A binder at this site had to cover aliphatic and aromatic side chains spread over strands, a helix and loops, while accommodating the charged groups and backbone atoms among them. The target was a WYL domain-containing protein from the Terrabacteria group, possibly a single domain of it, and the binder was a 64-residue minibinder. All structures and effects on binding described here were computed predictions, not laboratory measurements.

Target sequence: MDKYIISFEYCSNREHTVFRYIQPLKLIFKSKAWYVYGFCMLRKDYRLFKLTRIEHLKITEEHFTPPDTIPSVDTSIKQEDIITVTLKFDKKMAFRIYDEFPRDSIIEQNDFLFVTTSLPNSNRLYSYILSFGEYVEIIEPQEIRKNIQSQIKKIQEKYQT

Starting binder: NEKKIKKIIEFLFKNNGDYIFDLEPILKIKKKEEKKKIIKELKEIFKDNEKVIKFLEKLEKLFK

Here is the predicted structure of the unmutated complex.
């Protein structure tokens, strides 16, 4: 029997609904919730998708061949996209920056600390960066800089009254 | 949102027909009563889906 790629919109707490294309492999019940486990074409990795967060599920006409061995859920969570970011920190954060980053990745210039580091491109990246509040700026890459700019705009809108 | 979950599972079973329920997370549960409670909850959620019920009944026999 042919296996078909499925598409759906997936809700995230930190992002608007994102369109996903996956090669579905397993249905998993874990922690009182249902998940579909499959290869995510966007992320190029195996991921769990919580069924309650799925909207507008469709079968596409694209076929796929399942792998001979399906990776277990425990081992698949390590393969997130890694992206290199350049961050500009106010020196007021120096204590935290020297604790959290290798010394050789930190460059002092004027009143700022510049850090170039590799981090997973996930919601955890934005949560981590936002934990520095007003004392951090994303310099590169432009995609990540624009993404956090959009999030800050939405936060500001909540306080406009 | 049990109704939405049932629709999604039935859709996936109907259209990609040989999904495998992953037994590993349930088998890792150490307490027998907790395993039984999960199976009971799944049977209630999927009471109208004969394929899922038959699978759950087979799984439940492995716990005894």
């Amino acid at each position: 029997m042919d296996k078909y790629i499925i598409s759906f919109e997936y809700c995230s707490n930190r992002e608007h609904t994102v369109f996903r294309y996956i090669q579905p492999l397993k249905l998993i019940f874990k922690s009182k919730a249902w998940y579909v486990y499959g290869f995510c074409m966007l992320r190029k990795d195996y991921r769990l998708f919580k069924l309650t967060r799925i909207e507008h599920l469709k079968i596409t006409e694209e076929h796929f061949t399942p792998p001979d061995t399906i990776p277990s859920v425990d081992t698949s969570i390590k393969q997130e996209d890694i992206i290199t970011v350049t961050l500009k920190f106010d020196k007021k954060m120096a204590f935290r920056i020297y604790d959290e980053f290798p010394r050789d990745s930190i460059i002092e210039q004027n009143d700022f600390l510049f850090v170039t580091t590799s981090l997973p491109n996930s919601n955890r990246l934005y949560s981590y960066i936002l934990s520095f509040g007003e004392y951090v700026e994303i310099i590169e890459p432009q995609e990540i800089r624009k993404n956090i700019q959009s999030q800050i705009k939405k936060i500001q809108e909540k306080y406009q009254t | 949102n049990e109704k939405k979950i049932k629709k999604i599972i039935e859709f996936l079973f109907k259209n990609n027909g040989d999904y495998i329920f992953d037994l590993e997370p349930i088998l890792k549960i150490k307490k027998k009563e907790e395993k039984k409670k999960i199976i009971k909850e799944l049977k209630e959620i999927f009471k109208d889906n004969e394929k899922v019920i038959k699978f759950l009944e087979k799984l439940e026999k492995l716990f005894k």

The binder initially engaged the target mainly through its first helix and the following loop. Each mutant was made from, and compared with, the best design so far, called the working design.

## Mutant 1

Changing binder Ile5 to Phe and Ile9 to Phe left the ranking about the same, and neither change was kept. Both first-helix positions still touched target Trp34. Position 5 traded target Thr52 for Leu51, while position 9 lost Leu51, suggesting that the rings redistributed the packing without improving it.

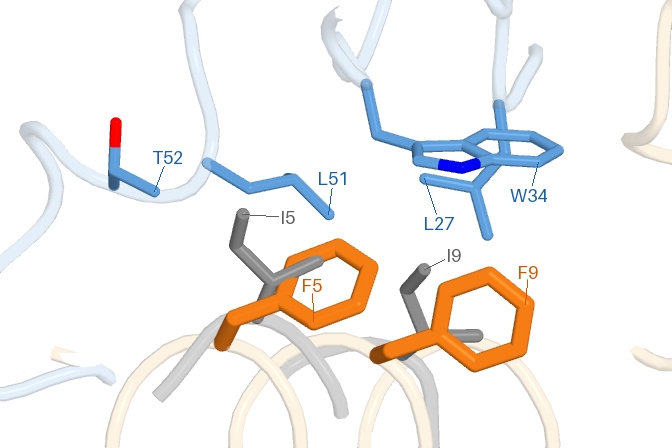
Binder Ile5 to Phe and Ile9 to Phe with target Trp34 and Leu51; old side chains are gray, new ones orange and target residues blue. Each close-up shows one of several predicted models, with close polar atoms joined by dashes; only those that persist from model to model count as bonds in the text.

## Mutant 2

With binder Leu12 to Ala and Phe21 to Tyr, the design ranked worse and could not be placed confidently. Leu12 had rested against target Ile6 and Leu57, and the loop's Phe21 against target Leu27 and Trp34. Either shortening the former or adding a hydroxyl to the latter could have disturbed nonpolar packing.

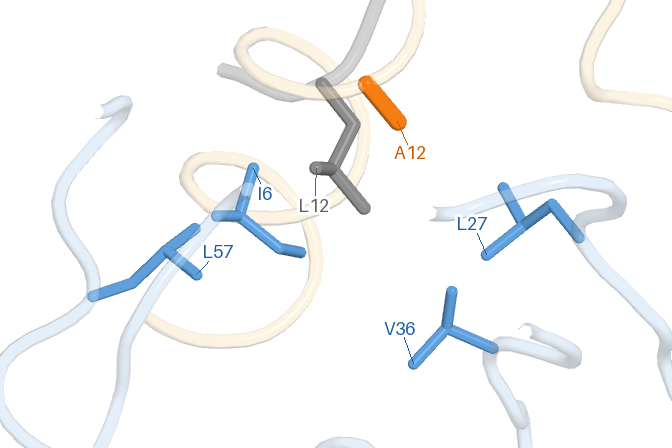
Binder Leu12 to Ala with target Ile6, Leu27, Val36 and Leu57.

## Mutant 3

Binder Leu12 to Phe and Ile20 to Phe together ranked better, giving a new working design. Phe12 retained target Ile6 and Leu57 and also reached Leu27 and Val36. In the loop, Phe20 preserved the backbone hydrogen bond to target Leu27 and added packing along Pro24 to Leu27. Both rings plausibly buried more nonpolar surface, although their contributions were not separated. Binder Tyr19 also gained a hydrogen bond to target Lys3.

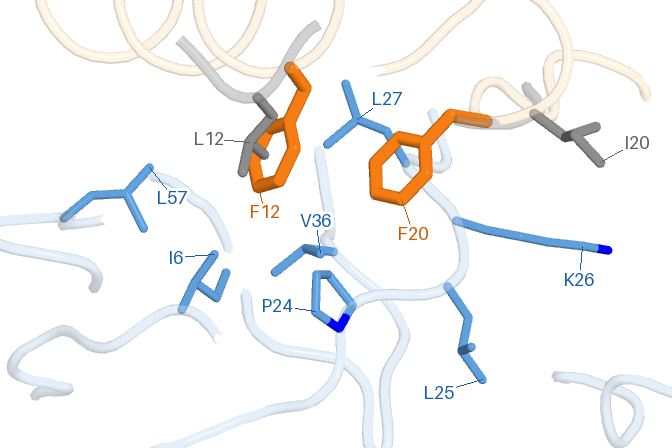
Binder Leu12 to Phe and Ile20 to Phe with target Ile6, Pro24 to Leu27, Val36 and Leu57.

## Mutant 4

The combination of binder Tyr19 to Phe and Ile38 to Met ranked far worse, with no reliable bound arrangement. Phe lacks the hydroxyl that probably bonded to target Lys3, and flexible Met may have been a poor substitute for the third helix's Ile38 against target Phe29. Either change could have been responsible.

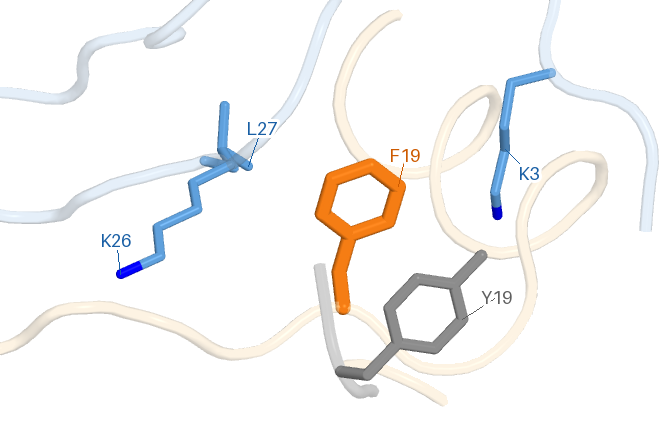
Binder Tyr19 to Phe, laid onto the earlier design's pose, with target Lys3, Lys26 and Leu27.

## Mutant 5

Shortening binder Ile8 to Val produced a worse ranking. Ile8 had extended from the first helix to target Leu51, Ile54 and Leu57, whereas Val reached only Leu51. The missing carbon apparently left this hydrophobic patch underfilled.

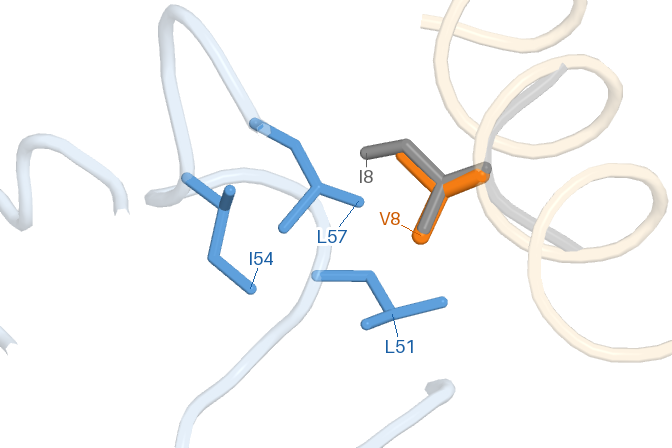
Binder Ile8 to Val with target Leu51, Ile54 and Leu57.

## Mutant 6

The mutant carrying binder Ile5 to Thr and Phe12 to Leu ranked worse. The smaller, polar Thr5 kept target Trp34 and Leu51 but lost Thr52, while Leu12 gave up target Ile6 and Leu27. Reduced nonpolar coverage at either position could account for the decline.

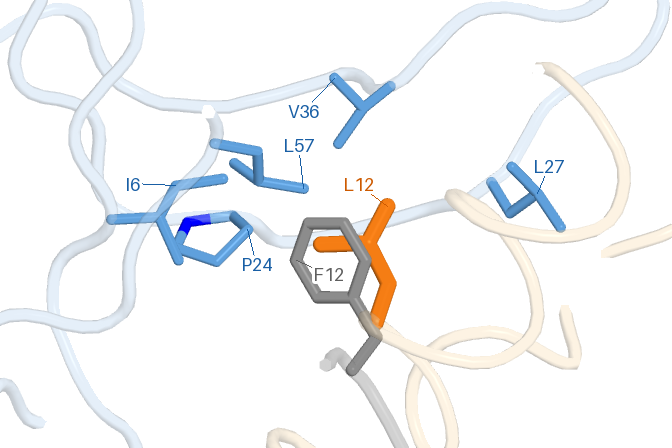
Binder Phe12 to Leu with target Ile6, Pro24, Leu27, Val36 and Leu57.

## Mutant 7

Changing binder Phe20 to Asp made the design rank worse. Asp only grazed target Lys26 and Leu27, and both the packing along the strand and the backbone hydrogen bond disappeared. Despite the nearby lysine, this position appeared to need a broad nonpolar surface more than a negative charge.

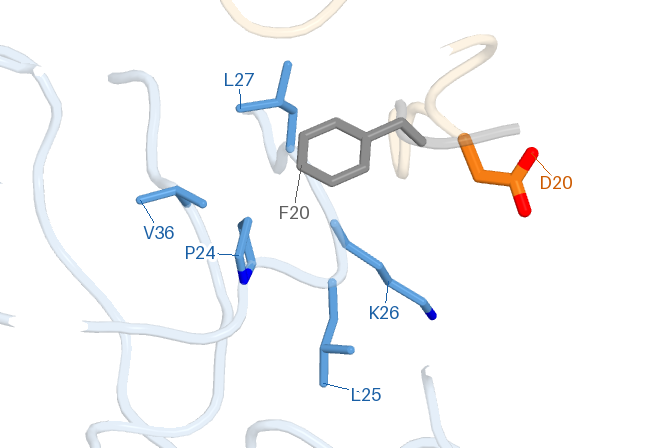
Binder Phe20 to Asp with target Pro24 to Leu27 and Val36.

## Mutant 8

Binder Ile8 to Leu ranked far worse, and the complex could not be modelled with confidence. Leu matches Ile in size but branches farther from the backbone. Taken with the Val result, this suggested that the patch at target Leu51, Ile54 and Leu57 was sensitive to both length and shape.

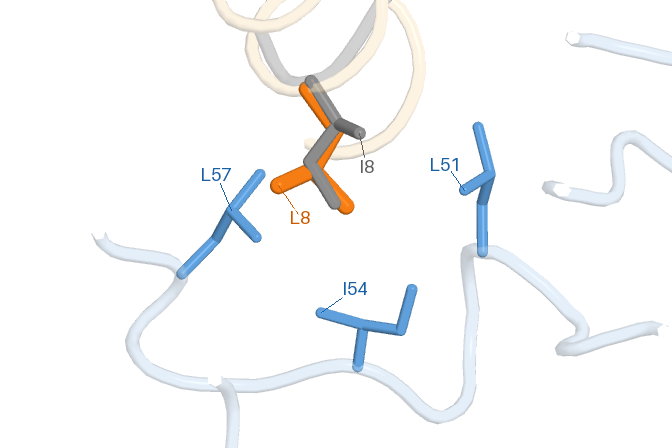
Binder Ile8 to Leu with target Leu51, Ile54 and Leu57.

## Mutant 9

Enlarging binder Phe12 to Trp gave a far worse ranking and left the binder's placement uncertain. Phe had fitted among target Ile6, Leu27, Val36 and Leu57, a space that was probably too confined for an indole.

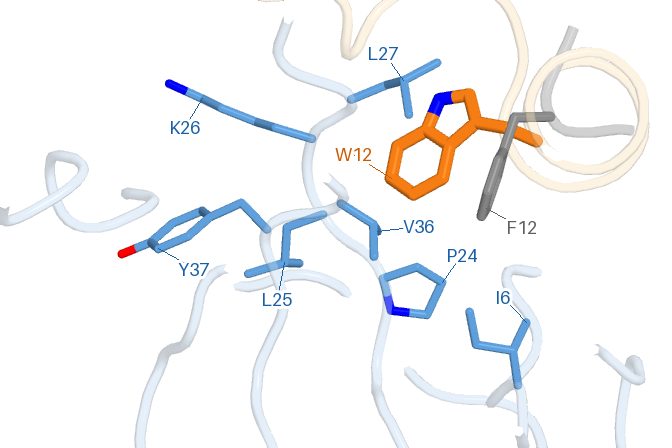
Binder Phe12 to Trp with target Ile6, Pro24 to Leu27, Val36 and Tyr37.

## Mutant 10

With binder Asn16 changed to Phe, the mutant ranked better and became the working design. Asn16, at the end of the first helix, had scarcely reached target Lys3. The ring instead lay against target Ile6, Pro24 and Ile59, apparently covering nonpolar surface that the amide had left unused.

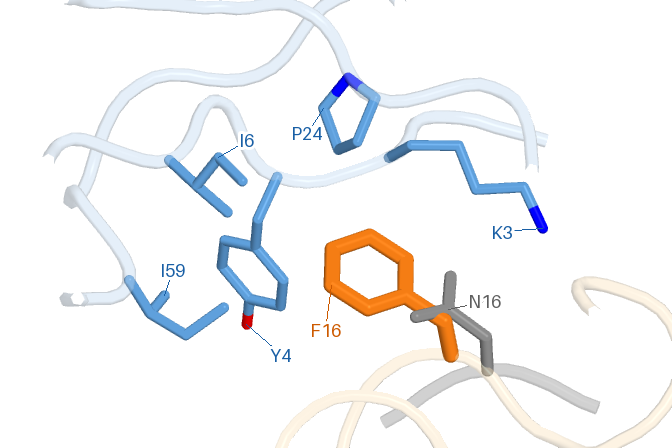
Binder Asn16 to Phe with target Lys3, Tyr4, Ile6, Pro24 and Ile59.

## Mutant 11

Binder Asn15 to Lys and Ile26 to Gln together ranked worse. Position 15, in the first helix, still contacted target Ile59. In the second helix, position 26 left target Phe29 and only brushed Ser31. That lost packing was a possible cause, but an effect of the lysine could not be excluded.

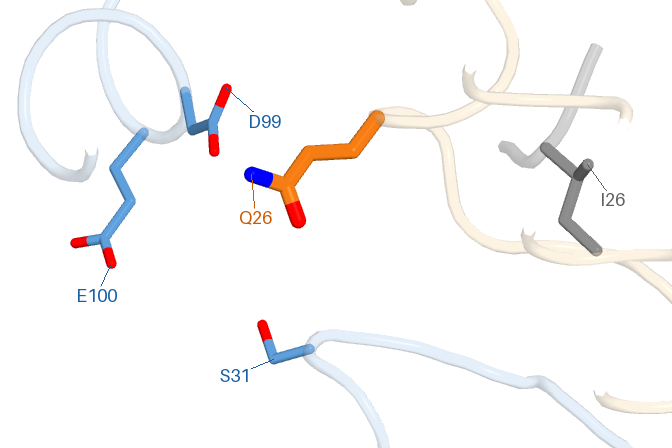
Binder Ile26 to Gln with target Ser31, Asp99 and Glu100, the old binder laid onto the new pose.

## Mutant 12

After binder Leu23 to Phe and Glu34 to Lys, the ranking was essentially unchanged, so the working design stood. Loop position 23 kept target Trp34 but lost Phe29. In the third helix, Glu34 had been only marginally near target Lys32 and its replacement made no stable contact, which may explain why the charge reversal was tolerated.

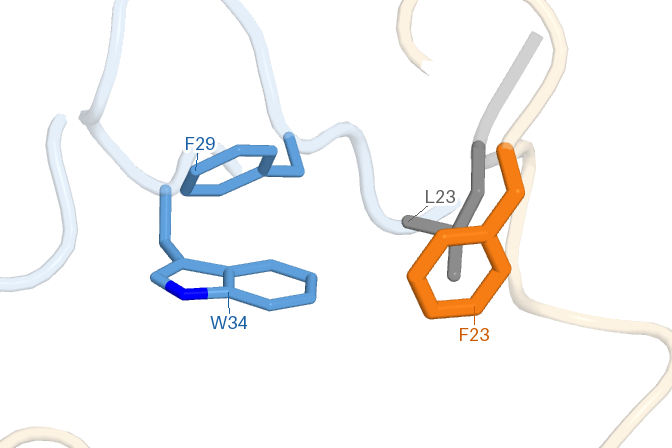
Binder Leu23 to Phe with target Phe29 and Trp34.

## Mutant 13

A mutant combining binder Phe11 to Tyr and Asp22 to Glu ranked far worse. Tyr11, in the first helix, kept target Leu57 and Ile59 but lost Ile6 and Lys58. Glu22 preserved the loop's salt bridge to target Lys26 and backbone hydrogen bond to Leu27, and added Ile28. Packing also slipped at binder positions 5 and 8, but these modest shifts did not explain so large a decline.

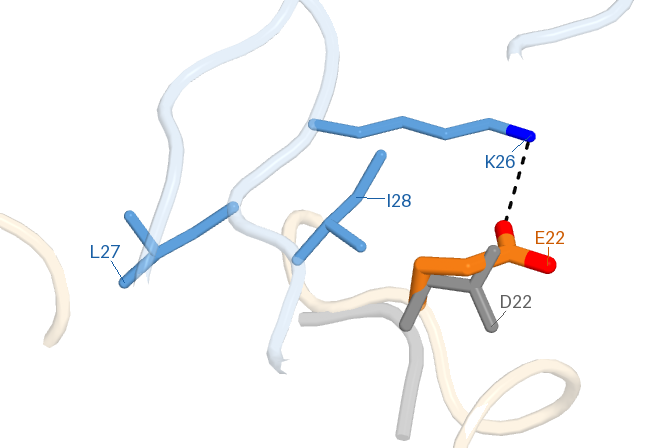
Binder Asp22 to Glu with target Lys26, Leu27 and Ile28.

## Mutant 14

On its own, binder Ile26 to Gln ranked worse. This time Gln stayed against target Phe29 and formed a hydrogen bond to its backbone. The new bond apparently did not compensate for replacing a hydrocarbon beside the ring, and Gln could therefore have accounted for the result of mutant 11.

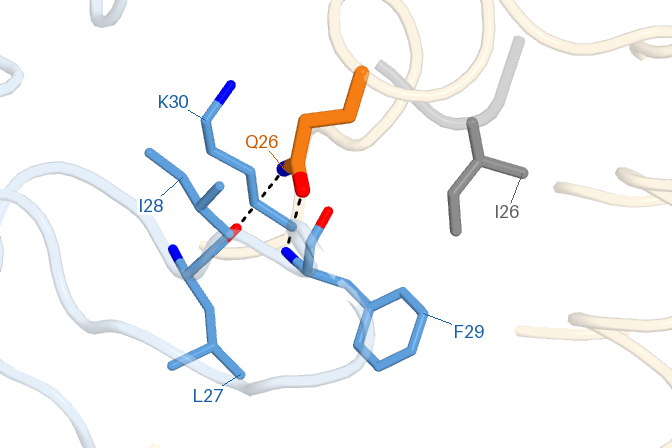
Binder Ile26 to Gln with target Leu27 to Lys30, the old binder laid onto the new pose.

## Mutant 15

Pairing binder Ile9 to Phe with Phe21 to Ile ranked better, and both changes were carried forward. Phe9 added target Leu27 to its Trp34 contact, while Ile21 kept those same partners. The smaller loop residue may have made room for the ring from the helix, although neither change was tested alone.

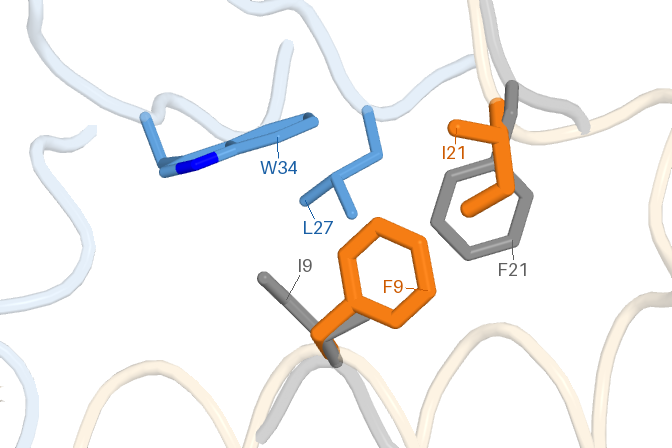
Binder Ile9 to Phe and Phe21 to Ile with target Leu27 and Trp34, the old binder laid onto the new pose.

## Mutant 16

Binder Ile5 to Phe, now made alone, ranked better and was retained. The ring stayed on target Trp34 and exchanged Thr52 for the more hydrophobic Leu51, which binder Phe12 now also reached. Since Phe5 and Phe9 had brought no gain in mutant 1, their value probably depended on the intervening changes.

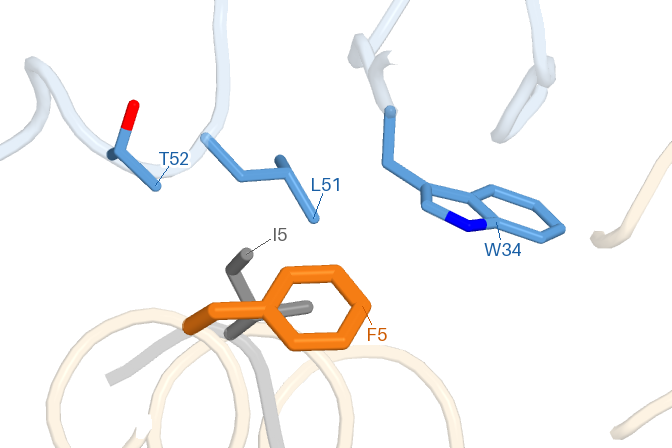
Binder Ile5 to Phe with target Trp34, Leu51 and Thr52.

## Final design and preferences of the site

Mutant 16 was the best design overall, ranking far better than the start with a confidently predicted interface. It had acquired Phe at positions 5, 9, 12, 16 and 20, and Ile at 21.

Final binder: NEKKFKKIFEFFFKNFGDYFIDLEPILKIKKKEEKKKIIKELKEIFKDNEKVIKFLEKLEKLFK

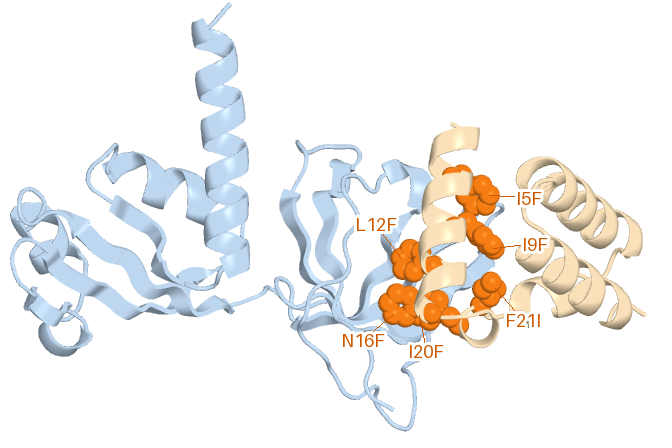
The final complex, with the target pale blue, the binder pale orange and side chains that differ from the start as orange spheres.

The predictions favored a closely fitted hydrophobic face on the binder's first helix: Phe5 and Phe9 against target Trp34, Ile8 against Leu51 and Ile54, Phe11 along Leu57 to Ile59, Phe12 among Ile6, Leu27, Val36, Leu51 and Leu57, and Phe16 over Ile6 and Pro24. Beyond this helix, they favored binder Phe20 along the target's Pro24 to Leu27 strand, Ile21 when paired with Phe9, and nonpolar Ile26 against target Phe29.

Polar contacts persisted around this core. Binder Lys4 paired with target Glu55 and the backbone of Thr52 and Ile54, binder Asp22 paired with target Lys26, and binder positions 20 and 22 made backbone hydrogen bonds to target Leu27.

The predictions disfavored Val or Leu at binder position 8, Trp at 12, Asp at 20 and Gln at 26, and more tentatively, from paired changes, smaller residues at 12. Overall, they favored nonpolar side chains matched in size and branching to the space available.